The binder covers a patch on an HTH marR-type domain-containing protein from Microbacterium. This surface runs along an alanine-rich helix and extends across the end of another helix to a short turn and neighboring strands. The structures here are models, and every effect on binding is a prediction drawn from them, not a measurement.

Target sequence: MSTSSVPPPGDQVYAGLQRTDLRRSMSRFVDWATDIRLRRQIMKDCSFPSDNLIEFLVVNHLAFNGPMRPVDLANALSQSKTNISKVLKRVEEIGLIDRRSTDDDGRGVLVVLTAHGAQVGARIVARVGHDIDSVFELWDEEDVETLQRLMARLVSDLDAASIVRGRIAR

Starting minibinder, 79 residues: GFFRQLQYAASLVRRVEAGGESPYMRDHLILFTEADVSVLVEEFAERVRRTPEFSQAQIREFYRQAGELQAALAELRRQ

Predicted complex (target, then binder):
């Protein structure tokens, strides 16, 4: 309430600067999306079957993005190759993921959710959806649809830029 | 809301129906969307028990839409 109705004085003076406003908004969104307290609360509310945040994030990433290679999960979660391997073994032992060979000679591996993992993932998505739905409840549907389209375009453009620059991020 | 979340699940069903996904992504979308609708049904039923916020017409419509998605997903899995 108070923070949403009383903007910071400096931002109020420069509210007309579009690029500055976009960077600030993106920064605030990232802060919200990566807040450790929010993530831990979601884990509790979903009854996630471990207390390990990285295990939770593996399931969360697979729910949203579908099958992923272990190297891509390591990169997405900022984990070493060794550490992601240990995490994936534990998540597999819990029964939330499986591994699949690629069509080639079996040298490639994709990590996929099991049926149980999909149920856990769906609870995570639903829990996040409650927060997001409450935010958009007062928005016109046209504005939500527009935001959805523009965010999808933004993510696509960011992924393309990341591929060009970040081939070495592996 | 619950109906918006069903619309999202419906969009995932349409994505699978359109084709073009890898076999593993197709399997994921079907499996995940089945789980998603199941969770939504459970949560909707609990909300209906706890509050009088939905009319009987709204309750019937939610279950009608959820049932259609479940049937579509079952058919997609058989293919």
């Amino acid at each position: 309430m108070s923070t949403s109705s009383v903007p910071p004085p400096g931002d109020q003076v420069y509210a007309g600067l579009q690029r500055t406003d976009l960077r600030r908004s993106m920064s605030r969104f990232v802060d919200w999306a990566t807040d450790i307290r929010l993530r831990r609360q979601i884990m509790k509310d979903c009854s996630f079957p471990s207390d390990n945040l990285i295990e939770f994030l593996v399931v969360n990433h697979l729910a949203f993005n579908g099958p992923m290679r272990p190297v891509d999960l390591a990169n997405a979660l900022s984990q070493s190759k060794t550490n992601i391997s240990k995490v994936l073994k534990r998540v597999e032992e819990i029964g939330l993921i499986d591994r699949r060979s690629t069509d080639d000679d079996g040298r490639g591996v994709l990590v996929v959710l099991t049926a149980h993992g999909a149920q856990v993932g769906a609870r995570i998505v639903a829990r996040v959806g409650h927060d997001i739905d409450s935010v958009f409840e007062l928005w016109d549907e046209e504005d939500v649809e527009t935001l959805q389209r523009l965010m999808a375009r933004l993510v696509s453009d960011l992924d393309a830029a990341s591929i060009v620059r970040g081939r070495i991020a592996r | 809301g619950f109906f918006r979340q069903l619309q999202y699940a419906a969009s995932l069903v349409r994505r699978v129906e359109a084709g073009g996904e890898s076999p593993y992504m197709r399997d994921h979308l079907i499996l995940f969307t089945e789980a998603d609708v199941s969770v939504l049904v459970e949560e909707f039923a609990e909300r209906v028990r706890r509050t009088p916020e939905f009319s009987q017409a709204q309750i019937r419509e939610f279950y009608r839409q959820a049932g259609e998605l479940q049937a579509a997903l079952a058919e997609l899995r058989r293919q």

Each variant is compared with the baseline, the best design up to that point. All mutations are in the binder.

Problem: What does R4Q do in the binder's first helix?

Solution: It is computed to be strongly unfavorable, and is dropped. Arg4 forms a salt bridge with the target's Glu141, whereas the variant has no reliable docking pose. Shorter, neutral glutamine may hold that carboxylate poorly, though the contacts cannot confirm this.

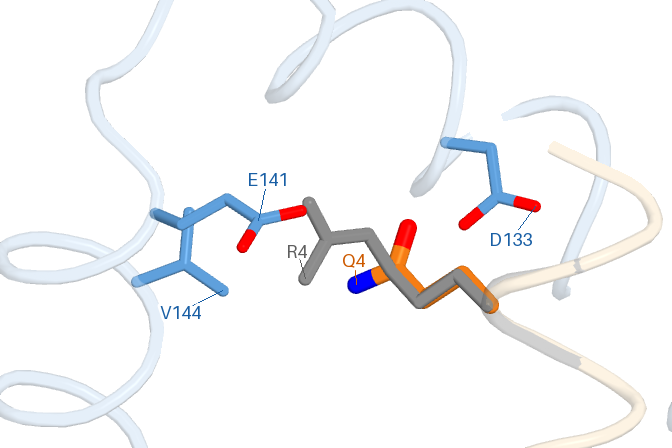
R4Q overlaid on the baseline pose near target Asp133, Glu141 and Val144, with the old side chain gray, the new one orange and target residues blue. These views use one predicted model apiece and draw its polar contacts as dashes; some don't hold up in repeat predictions, and the text doesn't count them.

Problem: How does V39A, in the second helix, fare?

Solution: The computed effect is strongly unfavorable, so Val39 stays. Valine rests against the target's Ala122, and with alanine the binder cannot be placed with confidence. A lone methyl group probably leaves too much space opposite such a small residue.

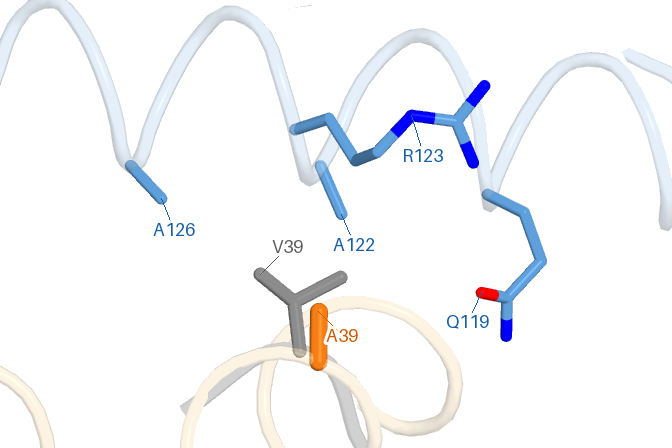
V39A overlaid on the baseline pose, with target Gln119, Ala122, Arg123 and Ala126.

Problem: What follows from H28L/D36V, both in the second helix?

Solution: The pair is computed to be highly unfavorable and is discarded. His28 hydrogen-bonds to the backbone of target Ala63 and lies against Ala63, Gly66 and Pro67, while Asp36 only grazes target Ala122. No dependable pose emerges for the variant, and neither mutation can be blamed individually.

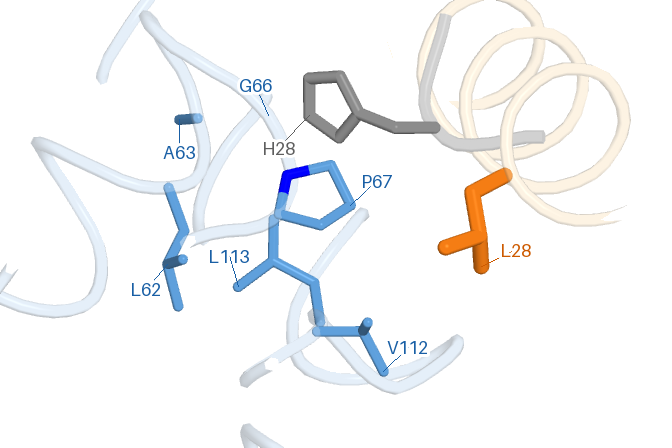
H28L beside target Leu62, Ala63, Gly66 and Pro67.

Problem: What about Y24E/E43Q, toward opposite ends of that helix?

Solution: This variant is computed to be favorable and becomes the baseline. Glu24 keeps the tyrosine's packing against target Pro67 and Leu110, but loses its contact with Arg100 and its hydrogen bond to the Ser101 backbone. Gln43, like the glutamate before it, hydrogen-bonds to target His130.

The first helix also changes partners. Binder Phe2 meets His130, and binder Gln5 trades its hydrogen bond to target Asp133 for one to His130 while settling against Gly129. These new contacts may explain the gain, which cannot be assigned to either mutation alone.

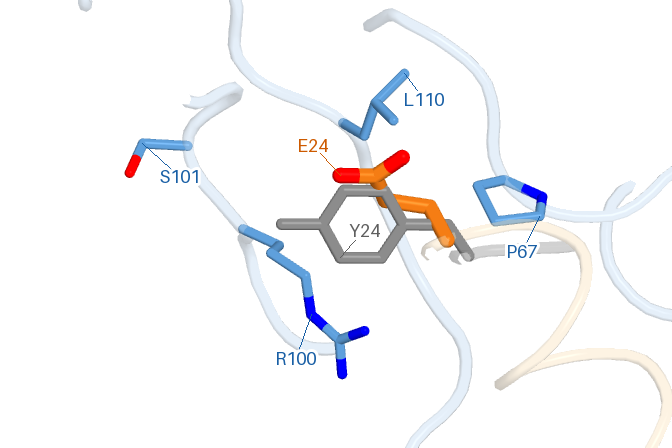
Y24E with target Pro67, Arg100, Ser101 and Leu110.

Problem: Does Q65R, in the third helix, matter?

Solution: It is computed to be neutral and is not kept. Neither glutamine nor arginine makes lasting contact with the target, so the added charge apparently has no partner.

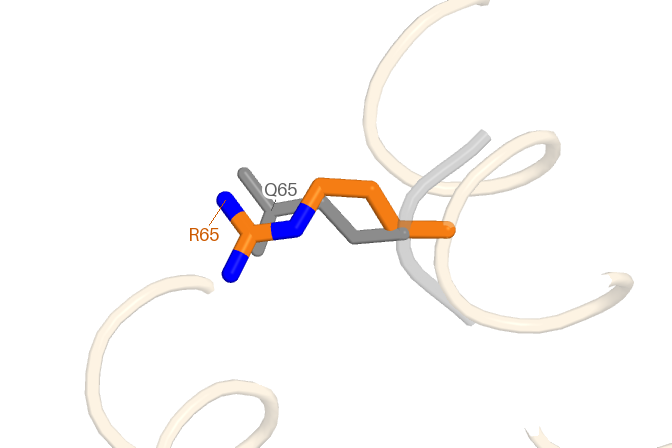
Q65R, with no target residue near enough to draw.

Problem: What happens with D36Y in the second helix?

Solution: The mutation is computed to be favorable and joins Y24E/E43Q in the baseline. Where aspartate only brushes target Ala122, tyrosine lies against Val125 and Ala126. A broad ring plausibly covers this nonpolar patch better than a short, charged group. Binder Gln5 also gains packing against Ala126 and a hydrogen bond to its backbone.

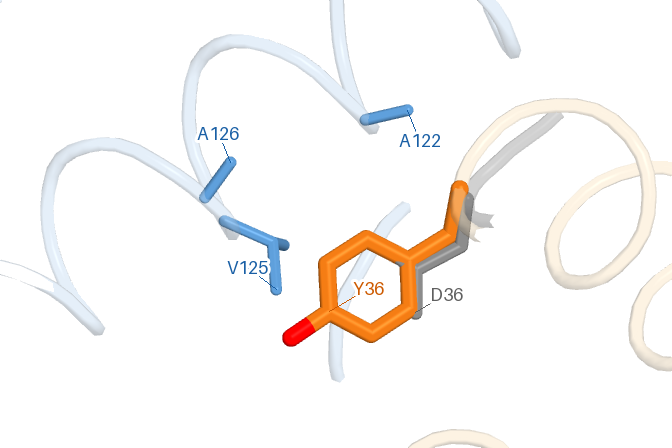
D36Y with target Ala122, Val125 and Ala126.

Problem: How does Y8F affect the first helix?

Solution: The computed result is essentially unchanged, so Tyr8 remains. Both rings touch target Val125, suggesting that the hydroxyl adds little.

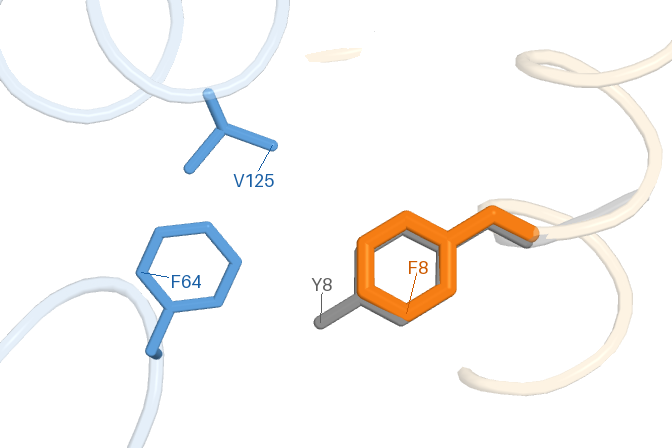
Y8F near target Phe64 and Val125.

Problem: What comes of H28F/F54Y, in the second helix and a loop?

Solution: Together they are computed to be neutral, and are set aside. Phe28 cannot form histidine's hydrogen bond to the backbone of target Ala63, but keeps the packing against Ala63, Gly66 and Pro67 and adds Leu62. Binder Glu24 loses touch with Pro67, and position 54 has no persistent target contact either way. Wider nonpolar contact may offset the losses.

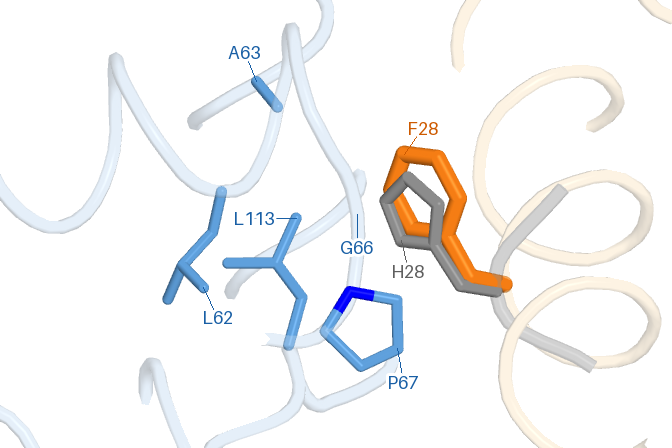
H28F with target Leu62, Ala63, Gly66, Pro67 and Leu113.

Problem: What is the effect of Y8S in the first helix?

Solution: It too is computed to be neutral, leaving Tyr8 in place. Serine gives up the ring's contact with target Val125, so that contact seems dispensable in this baseline.

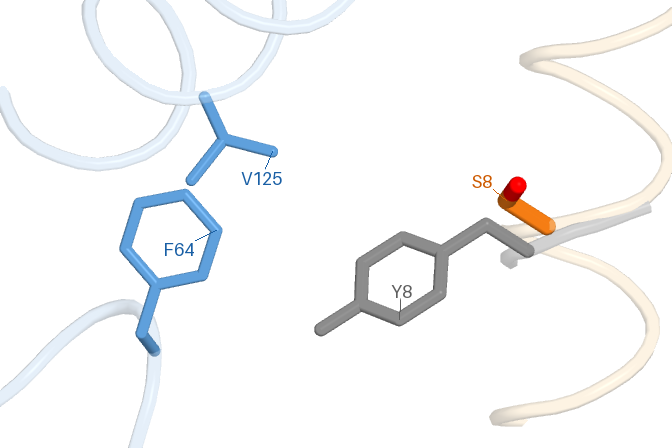
Y8S near target Phe64 and Val125.

Problem: How does E42W, late in the second helix, compare?

Solution: No real difference is computed, and Glu42 is retained. Its salt bridge to target Arg123 disappears, and tryptophan finds no stable contact instead. The ion pair may be worth little because water competes for both charges.

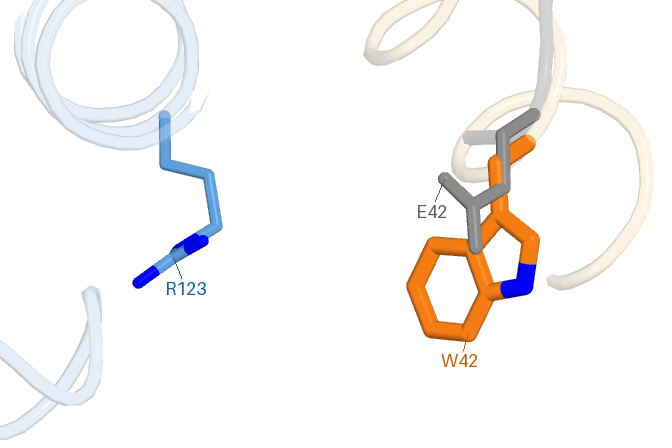
E42W beside target Arg123.

Problem: What does Y36I do in the same helix?

Solution: It is computed to be unfavorable, so the baseline keeps Tyr36. Isoleucine touches target Ala122 but gives up Val125 and Ala126. Being hydrophobic is apparently not enough, and the ring's reach probably matters.

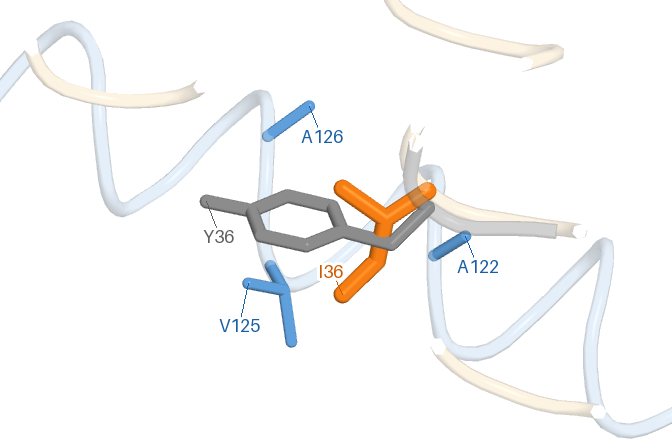
Y36I with target Ala122, Val125 and Ala126.

Problem: And E24T, near the start of the second helix?

Solution: The variant is computed to be neutral and is not carried forward. Threonine preserves the packing against target Pro67 and Leu110, and hydrogen-bonds to Asp103 through both side chain and backbone. These bonds may merely replace bonds to water.

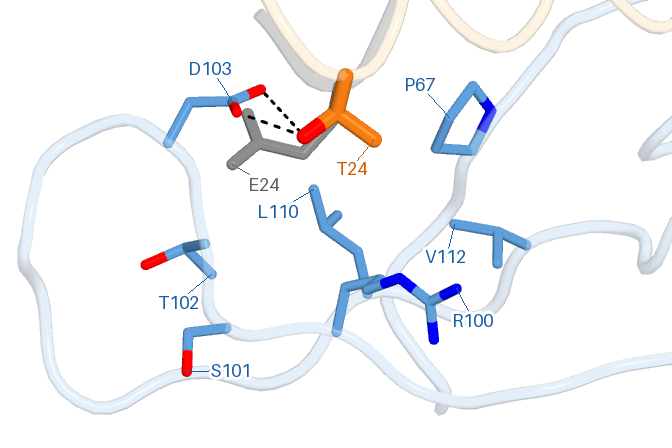
E24T with target Pro67, Arg100, Asp103 and Leu110.

Problem: What happens with R4H in the first helix?

Solution: Its computed effect is negligible, and Arg4 stays. In this baseline, arginine leans on target Asp133 and pairs with Glu141, while histidine keeps only a hydrogen bond to Glu141. A full salt bridge thus seems unnecessary. Glutamine can donate hydrogen bonds too, so its poor result may reflect geometry or the earlier baseline.

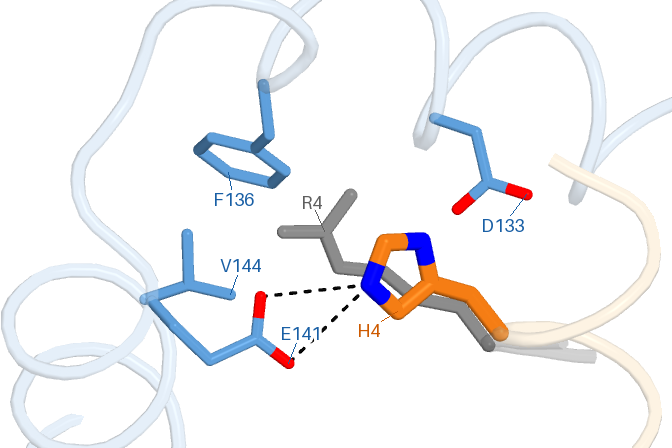
R4H with target Asp133, Phe136, Glu141 and Val144.

Problem: Does L40I change anything in the second helix?

Solution: It is computed to be neutral and is passed over. Leucine only skims target Ala126 and isoleucine makes no sustained contact, so little seems to be at stake.

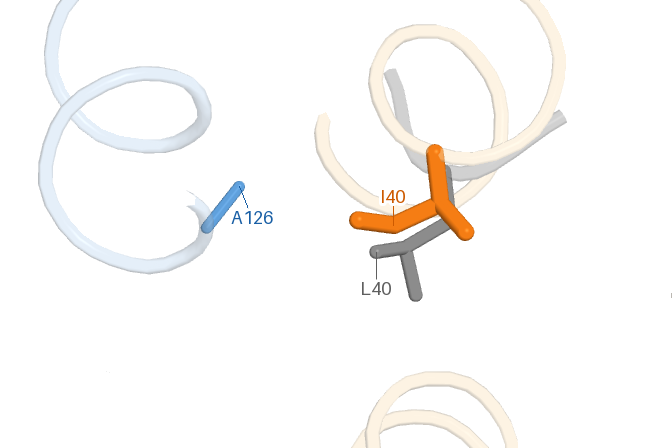
L40I near target Ala126.

Problem: How does Q5F fare in the first helix?

Solution: The computed outcome matches the baseline, which keeps Gln5. Glutamine hydrogen-bonds to the backbone of target Ala126 and touches Ala126 and Gly129, whereas phenylalanine lies across Gly129, His130 and Asp133. Binder Arg4 loses its contact with Asp133, and binder Tyr8 its contact with Val125. Gains and losses appear to cancel.

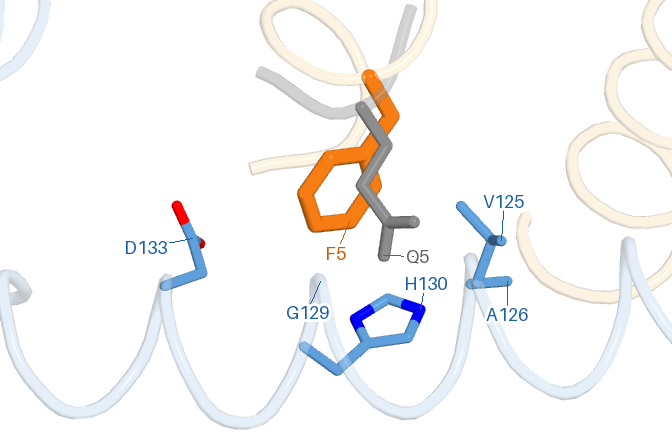
Q5F with target Val125, Ala126, Gly129, His130 and Asp133.

Problem: What results from E24H/V39F, both in the second helix?

Solution: The combination is computed to be neutral and is not adopted. His24 keeps target Pro67 and Leu110, adds packing against Arg100 and Asp103, and hydrogen-bonds to Asp103 and the Ser101 backbone. Phe39 keeps valine's contacts with target Ala122 and Arg123 and extends to Ala126. The contacts do not explain the lack of gain, and the mutations could mask each other.

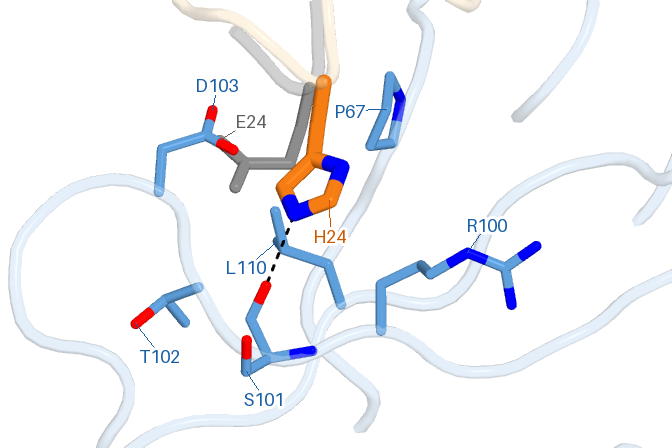
E24H with target Pro67, Arg100, Ser101, Asp103 and Leu110.

Problem: What does H28Y do in the second helix?

Solution: Little change is computed, so His28 remains. Tyrosine keeps the hydrogen bond to the backbone of target Ala63 and the packing against Ala63, Gly66 and Pro67. It also reaches Asn65, while binder Met25 loses contact with Gly66. The site seems to accept various rings.

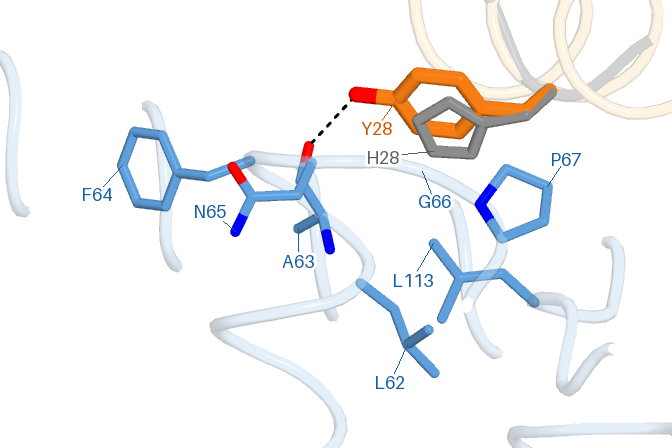
H28Y with target Ala63, Asn65, Gly66 and Pro67.

The best design overall carries Y24E/D36Y/E43Q. It is computed to be far more favorable than the start, and its interface is modeled with confidence.

Final sequence: GFFRQLQYAASLVRRVEAGGESPEMRDHLILFTEAYVSVLVEQFAERVRRTPEFSQAQIREFYRQAGELQAALAELRRQ

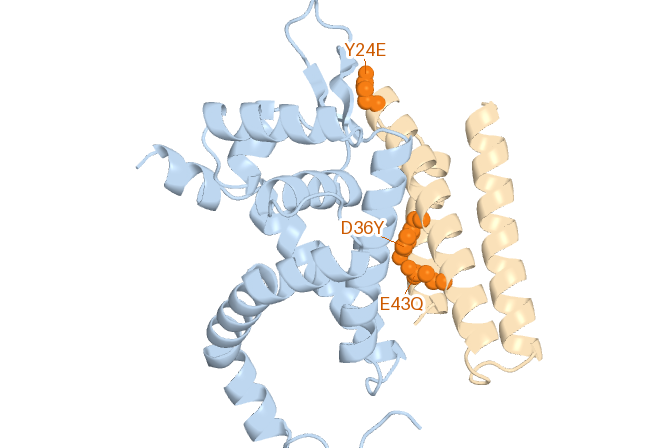
The whole final complex, with the target pale blue, the binder pale orange and side chains that differ from the start as orange spheres.

For this target, the predictions favor a binder whose second helix lays sizable side chains over small, nonpolar residues. Binder position 36 does best with tyrosine, reaching target Val125 and Ala126. Position 39 appears to need at least valine's bulk against target Ala122, and position 28 suits an aromatic ring beside target Ala63, Gly66 and Pro67. Binder Met25, Leu31, Phe32 and Ala35 complete this face, though their roles are untested.

At the margins, the predictions favor arginine or histidine at binder position 4, engaging target Glu141. Glu24 and Gln43 are supported only as a pair: position 24 accepts other polar residues against target Pro67 and Leu110, and Gln43 has no steady contact in the final model. Binder positions 5, 8, 40, 42, 54 and 65 tolerate the substitutions tried.

The predictions argue against glutamine at binder position 4, alanine at 39, aspartate or isoleucine at 36, and the H28L/D36V combination. Extra hydrogen bonds around the rim bring no computed gain, while covering the target's nonpolar helix face does.